User: An arginine in one loop of my target, a bacterial WbuC cupin fold metalloprotein, touches both chains of an antibody Fv. How is that interface arranged?

Target: MTLIDQTLLDALSTEARQAPRGRKNRNFHPSDDFPAHRLLNAIEPGSYVMPHRHLDPAKGETIVVVRGAVGIVLFDDEGAVTATHRLVAGGEVVGIDLPAGTWHSVLGLQPGSVFFEAKAGPYVAMQAAERAPWAPAEGDAAATAYQTSLAQRFA

Starting Fv: VH: EVQLLESGGGLVQPGGSLRLSCAVSGITFKYIEINWVRQAPGKGLEWIGIIWPDDETNYATWAKGRFTISRDNSKNTVYLQMNSLRAEDTAVYYCARARYDEFQGYYFHLWGQGTLVTVSS VL: DIQMTQSPSSVSASVGDRVTITCQSSPSIASFFLSWYQQKPGKAPKLLIYENKTLKSGVPSRFSGSGSGTDFTLTISSLQPEDFATYYCGGYSSSTGTATFGGGTKVEIK

The two are predicted to dock like this:
């Protein structure tokens, strides 16, 4: 049994700030093969989550913000932004349920932001059709400027 | 528990062909990617290529044209077809599973035991 | 394809020694695409460190990774008998979709 308390959340956010990607997950499922994936994600401002989608109909995901604020950006098939949603712990909108097939990116809007995520297992490698062709890959030189452009939609 | 098991290695003459198999168990096969990596005797690791769940492939520049990766979901098996073999292709051939998603970088967390291919007359 | 240059090719050391292994990429790579592997004779490689700094579960804390850009380092702070093995860095290029390994470093008992 593990309580999700401020000590756990603080430790996870510390790891995220130290991580090269500016984010860190904490899995509660025992393995990649487990059928029910449940995890926490700490995400810092400036962390770049490449726009992506999950094509398997079973791979919808639910996101609930536990601490801080998280931005969700939705895209059409051409890469135009179709919606933005600000999710805030304890606020008016605390989470989102994303159907499979939805192009999206996730942003940390405050230092120390943490969200809970539930999705079906097993782990599936991200396929080419699930990566946004209009967006820079994670690690590309253009990634920082692109992430900044998405973040400005929440300013 | 996920396991990878290579087979099909053996002795083959220069200019010949050989198909290696990587049998996958302990996971839903249609969802995973498999990489091939080789290691010549006394030498380092050399990445050959990858096949994704949707049959997309990518190869090291040196492997293109001679090596082909394919998969058969009905047999939970990935194949490495090697053509026009040369003495320098003598190596232990591994299959390996990598990870890459929105929260994890690219690294090889699971390896098979390897199968030896010897290219000699 | 990226090029990974690993040095030294071998090191002779005693139990308790600090061992430092370097890996240099050309071009630079994002540090979260850098990983380290340990291989003992007759065995498949084992993942030690992923995303440059994160220890795989069960890996002793005497192993650490550091660096960024083109220069990366694996450190064994106090060598143990079970650490005599060959070590490889691995890198991934998102622009080409290809992986590459360093040439390896054999750590031998002095």

Model: The structures are predictions, and every effect on binding is a computed judgment of the modelled interface, with nothing measured. Numbering is sequential along each chain, and residues not marked heavy or light are the target's.

The arginine, R21, forms a salt bridge with light E51 and hydrogen bonds with the heavy CDR-H3 backbone. The heavy chain also covers D32 and the P122 to Q127 loop, while the light chain reaches P20 and E138.

User: What happens with heavy Y31F and light F32Y/Y50R?

Model: Computed binding drops sharply. Originally, heavy Y31 rests against P122 and V124, light F32 against R21 and E138, and framework residue light Y50 grazes K24. An arginine near that lysine might be repelled, but the mutant has no reliable placement to show which edit matters.

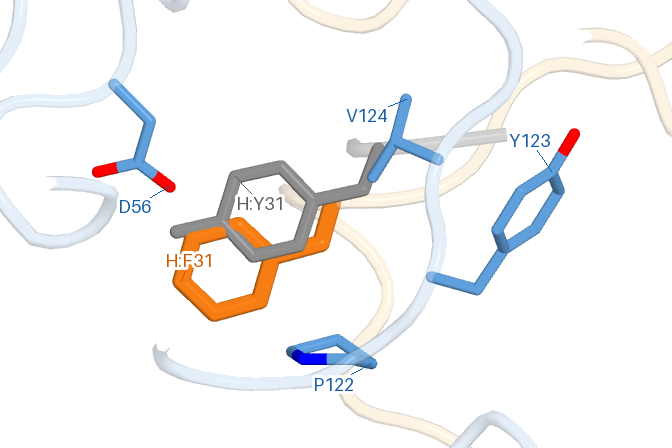
Heavy Y31F near P122, Y123 and V124, with the old side chain gray, the new one orange and target residues blue. The close-ups each come from a single predicted structure, whose polar contacts are dashed; the discussion ignores those that don't recur across predictions.

User: And heavy Y100R with light S94K?

Model: This ranks far worse. Heavy Y100, in CDR-H3, lies against R131 and bonds to Y123 through its backbone, while light S94, in CDR-L3, bonds to the E138 backbone. The mutant finds no convincing pose. Positive charge near R131 is one possible cause.

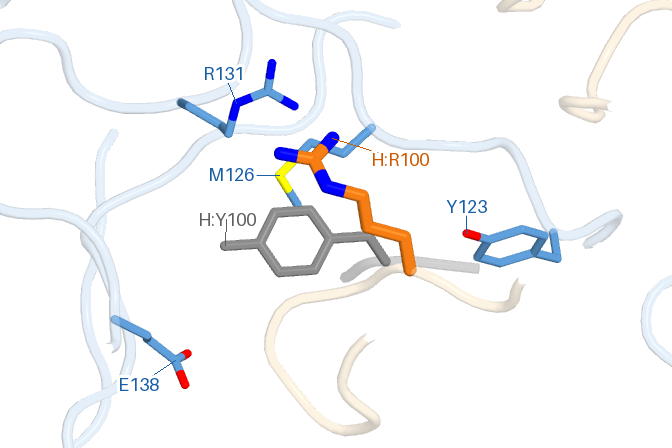
Heavy Y100R with Y123, M126, R131 and E138.

User: How about heavy W52M/F103W with light K53I?

Model: Computed binding goes up, making this the incumbent. In CDR-L2, light K53 only brushed Q18, whereas isoleucine settles against P20, a suitably nonpolar partner. Heavy M52 loosens the tryptophan's contact with A125 and M126, and heavy W103 merely skims R21 and R23, where phenylalanine reached N41 and F115. Heavy Y31 gains a backbone bond with A125. With gains and losses mixed, no single edit earns the credit.

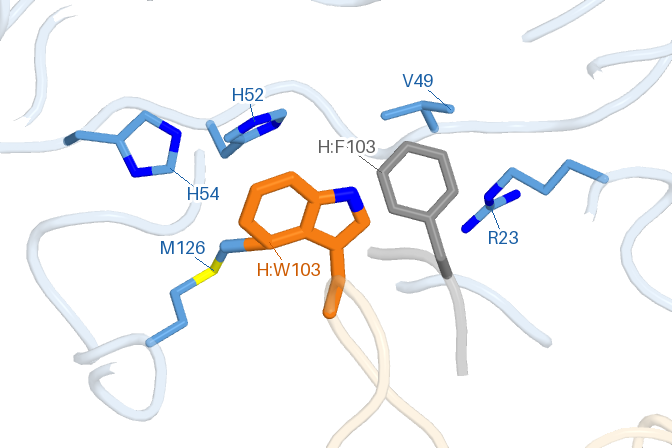
Heavy F103W with R23, H52 and M126, the old binder laid onto the new pose.

User: What do heavy D54Y/D101S and light Y50Q do?

Model: The ranking is essentially unchanged, so the incumbent stays. Heavy 54, in CDR-H2, touches Q127 either way, and light Q50 gives up only a faint contact with K24. Heavy 101 still bonds to R21 through its backbone, which may explain why serine can stand in.

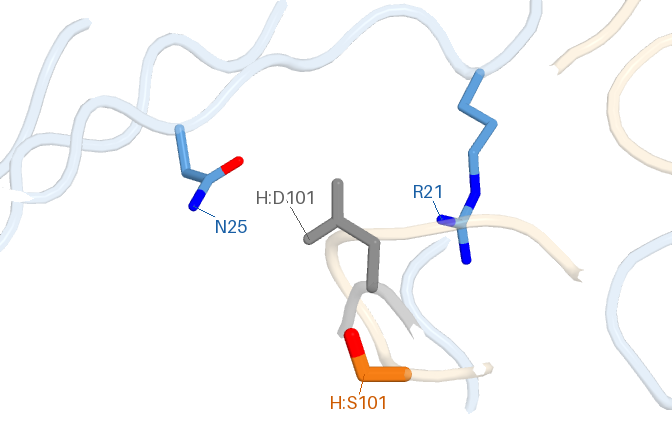
Heavy D101S beside R21 and N25.

User: Heavy I27V with light F32R?

Model: The pair is predicted to destabilize the complex severely. In the incumbent, heavy I27 hardly reaches D33, while light F32, in CDR-L1, lies against P20, R21 and E138. No dependable pose emerges, though placing an arginine beside R21 seems the likelier problem.

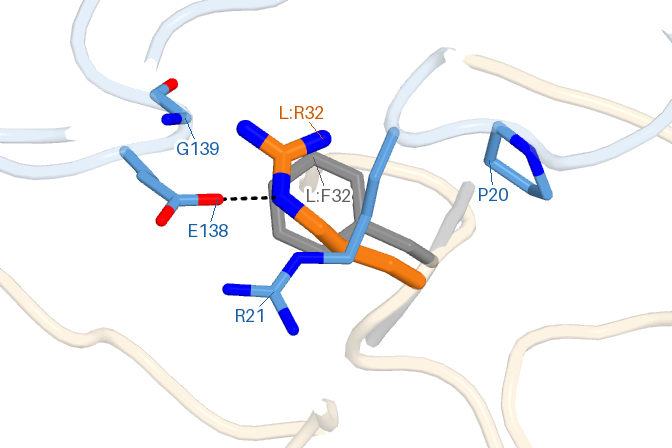
Light F32R among P20, R21, E138 and G139.

User: What about light F32V/S94L?

Model: It ranks better and becomes the incumbent. Valine lets go of P20 but keeps R21 and E138. Leucine trades the serine's hydrogen bond, by now to D140, for contact with M50, A137 and E138, and heavy Y100 gains a hydrogen bond to E138. Covering nonpolar M50 and A137 plausibly helps, although the edits are not separated.

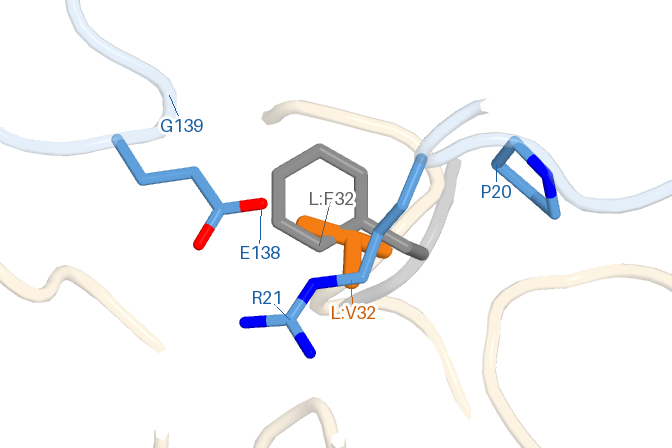
Light F32V among P20, R21, E138 and G139.

User: How do heavy I27N/Q104W and light V32Y fare?

Model: They are expected to reduce affinity. Light Y32 adds contact with P20 and a bond to the G139 backbone, heavy W104 keeps the backbone bond to R21, and heavy 27 stays peripheral. Neighboring heavy T28 loses its hydrogen bonds to D33, but the contacts do not clearly explain the decline.

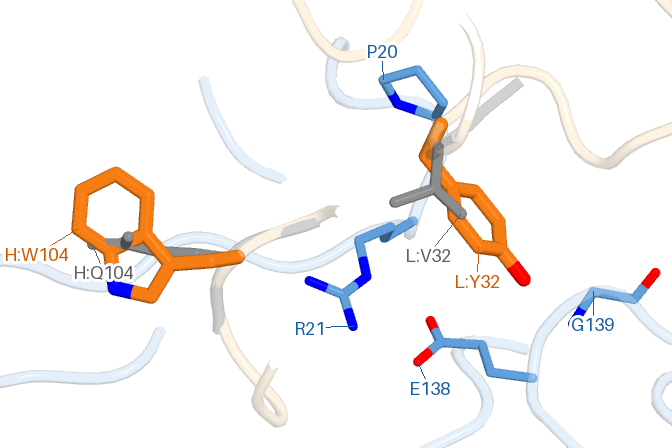
Light V32Y and heavy Q104W with P20, R21, E138 and G139.

User: And heavy I32Y/E33Y, in CDR-H1?

Model: This is computed to be favorable and takes over as incumbent. Heavy I32 had no lasting contact, but tyrosine bonds to D32 and leans on Y123. Heavy E33 only skimmed Y123 and A125, whereas its replacement covers A125 and bonds to the M126 backbone. Heavy Y100 also gains a backbone bond with M126, though heavy T28 loses its bonds to D33. Tyrosine probably suits this surface by offering both a ring and a hydroxyl.

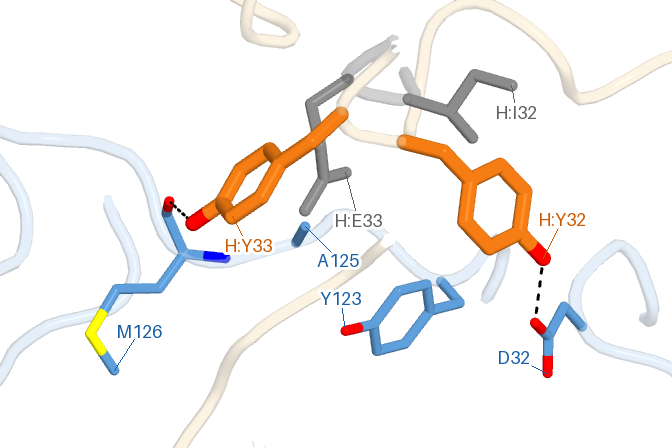
Heavy I32Y/E33Y with D32, Y123, A125 and M126.

User: What of heavy E102P with light F33P?

Model: Computed binding falls steeply. In CDR-H3, proline keeps the backbone bonds to R21 and R23 and adds contact with M126, but loses the K119 salt bridge along with the like-charge pairing with E117. In CDR-L1, light 33 shifts from E138 to P20 and R21. Either edit could be responsible.

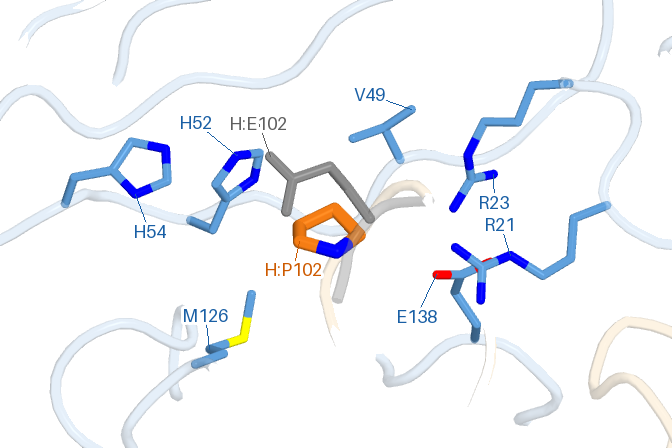
Heavy E102P with R21, R23, H52 and M126.

User: And heavy D54G/E102P?

Model: It ranks level with the incumbent, which is kept. Glycine nearly loses Q127, while heavy P102 touches V49, H52 and M126. The K119 salt bridge therefore looks dispensable, which points to light F33P in the previous mutant, unless the glycine is compensating.

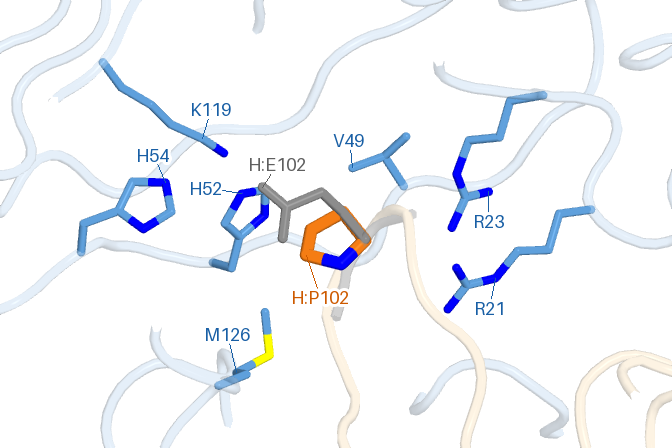
Heavy E102P with V49, H52, K119 and M126.

User: What happens with heavy Y33E and light S31I?

Model: The mutant ranks much worse. Glutamate still touches A125 but loses the bond to the M126 backbone, and heavy Y31 slips off Y123. Light 31 contacts P20 either way. That fits a useful role for heavy Y33, although the isoleucine may contribute to the loss.

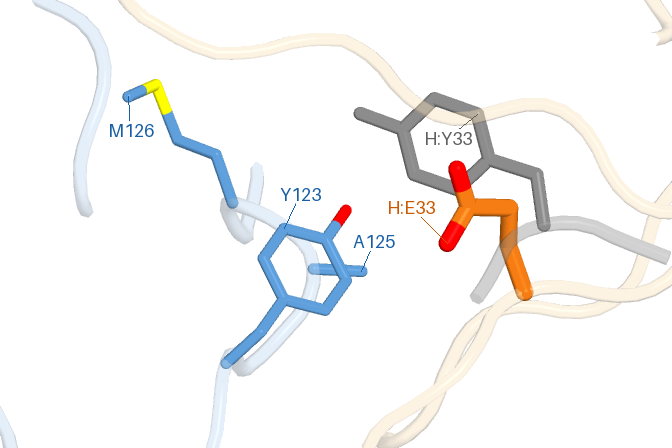
Heavy Y33E with Y123, A125 and M126.

User: Heavy F29L/E102P with light F33P?

Model: The combination is computed to be strongly unfavorable. Heavy 29 has no persistent target contact before or after, and heavy P102 again gives up K119. Light P33 leaves E138 and only grazes P20, while light S31 loses P20 and light V32 loses R21, suggesting that proline disturbs CDR-L1.

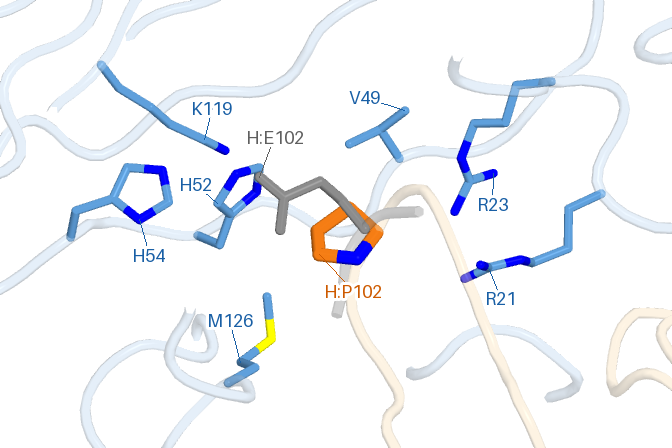
Heavy E102P with R21, R23, H52 and K119.

User: How about heavy E102P/Q104E with light F33P?

Model: A large drop in affinity is expected. Heavy E104 turns faint contacts into a backbone bond to R21 and contact with N25, while heavy P102 behaves as before. Light P33 again abandons E138, this time for R21. Every mutant carrying it ranks far worse, though it never appears without heavy E102P.

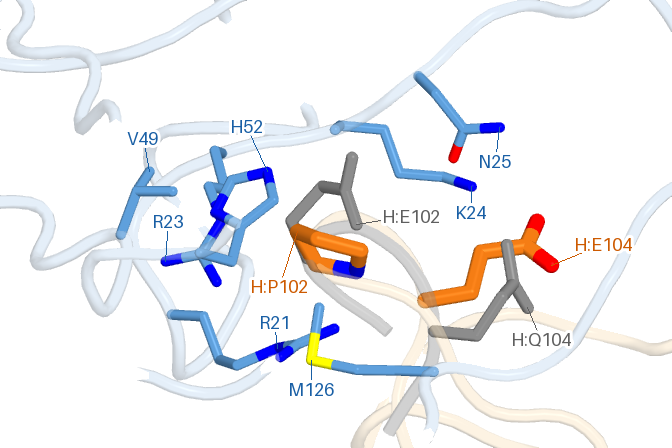
Heavy E102P/Q104E with R21, R23, N25 and H52.

User: And heavy Y100K/D101L?

Model: Computed binding goes down heavily. In the incumbent, heavy Y100 bonds to E138 and the M126 backbone, and heavy D101 to R21 and Y123. The mutant cannot be placed reliably. Both mutants with a positive charge at heavy 100 fare badly, hinting that the tyrosine matters, but each has a second edit.

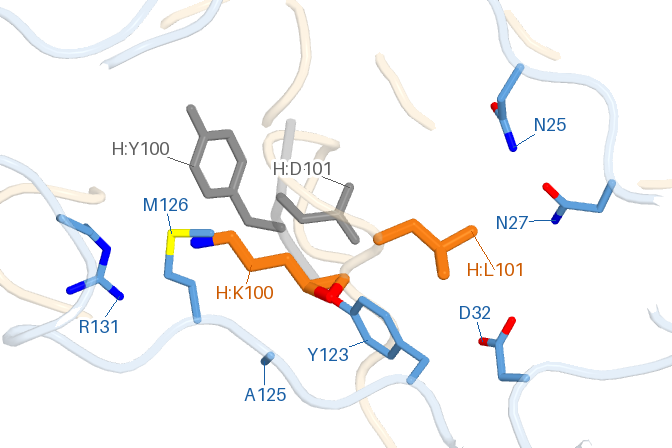
Heavy Y100K/D101L with N25, Y123, M126 and R131.

User: Which design comes out best, and what does this target want?

Model: The best carries heavy I32Y/E33Y/W52M/F103W and light F32V/K53I/S94L. It ranks far above the start, with a confidently predicted interface.

Final Fv: VH: EVQLLESGGGLVQPGGSLRLSCAVSGITFKYYYINWVRQAPGKGLEWIGIIMPDDETNYATWAKGRFTISRDNSKNTVYLQMNSLRAEDTAVYYCARARYDEWQGYYFHLWGQGTLVTVSS VL: DIQMTQSPSSVSASVGDRVTITCQSSPSIASVFLSWYQQKPGKAPKLLIYENITLKSGVPSRFSGSGSGTDFTLTISSLQPEDFATYYCGGYSLSTGTATFGGGTKVEIK

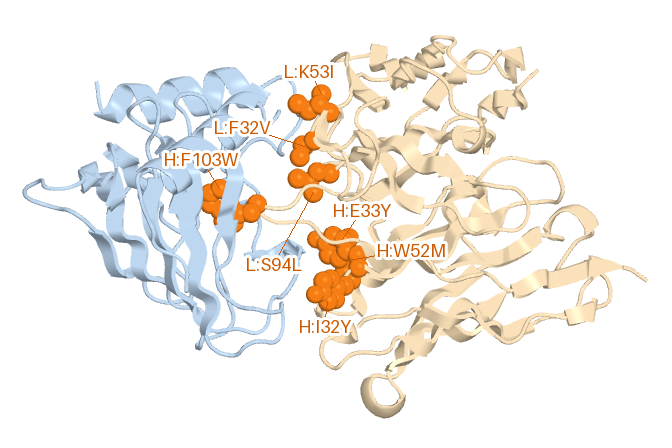
The final complex, with the target pale blue, the binder pale orange and side chains that differ from the start as orange spheres.

The predictions favor tyrosines at heavy 31, 32, 33 and 100 along the P122 to M126 loop, with hydroxyls able to reach D32, the M126 backbone and E138. Heavy R99 pairs with D32, the CDR-H3 backbone holds R21 and R23, and heavy W103 ends up covering R23 to N25, N41 and F115. On the light chain they favor nonpolar side chains: isoleucine at 53 for P20, valine at 32 for R21, phenylalanine at 33 for E138, and leucine at 94 for M50 and A137.

Heavy 54 and 102 appear more tolerant. Since the edits all come in groups, the cautions are inferences, but the predictions argue against positive charge at heavy 100, arginine or tyrosine at light 32, glutamate at heavy 33, and proline at light 33.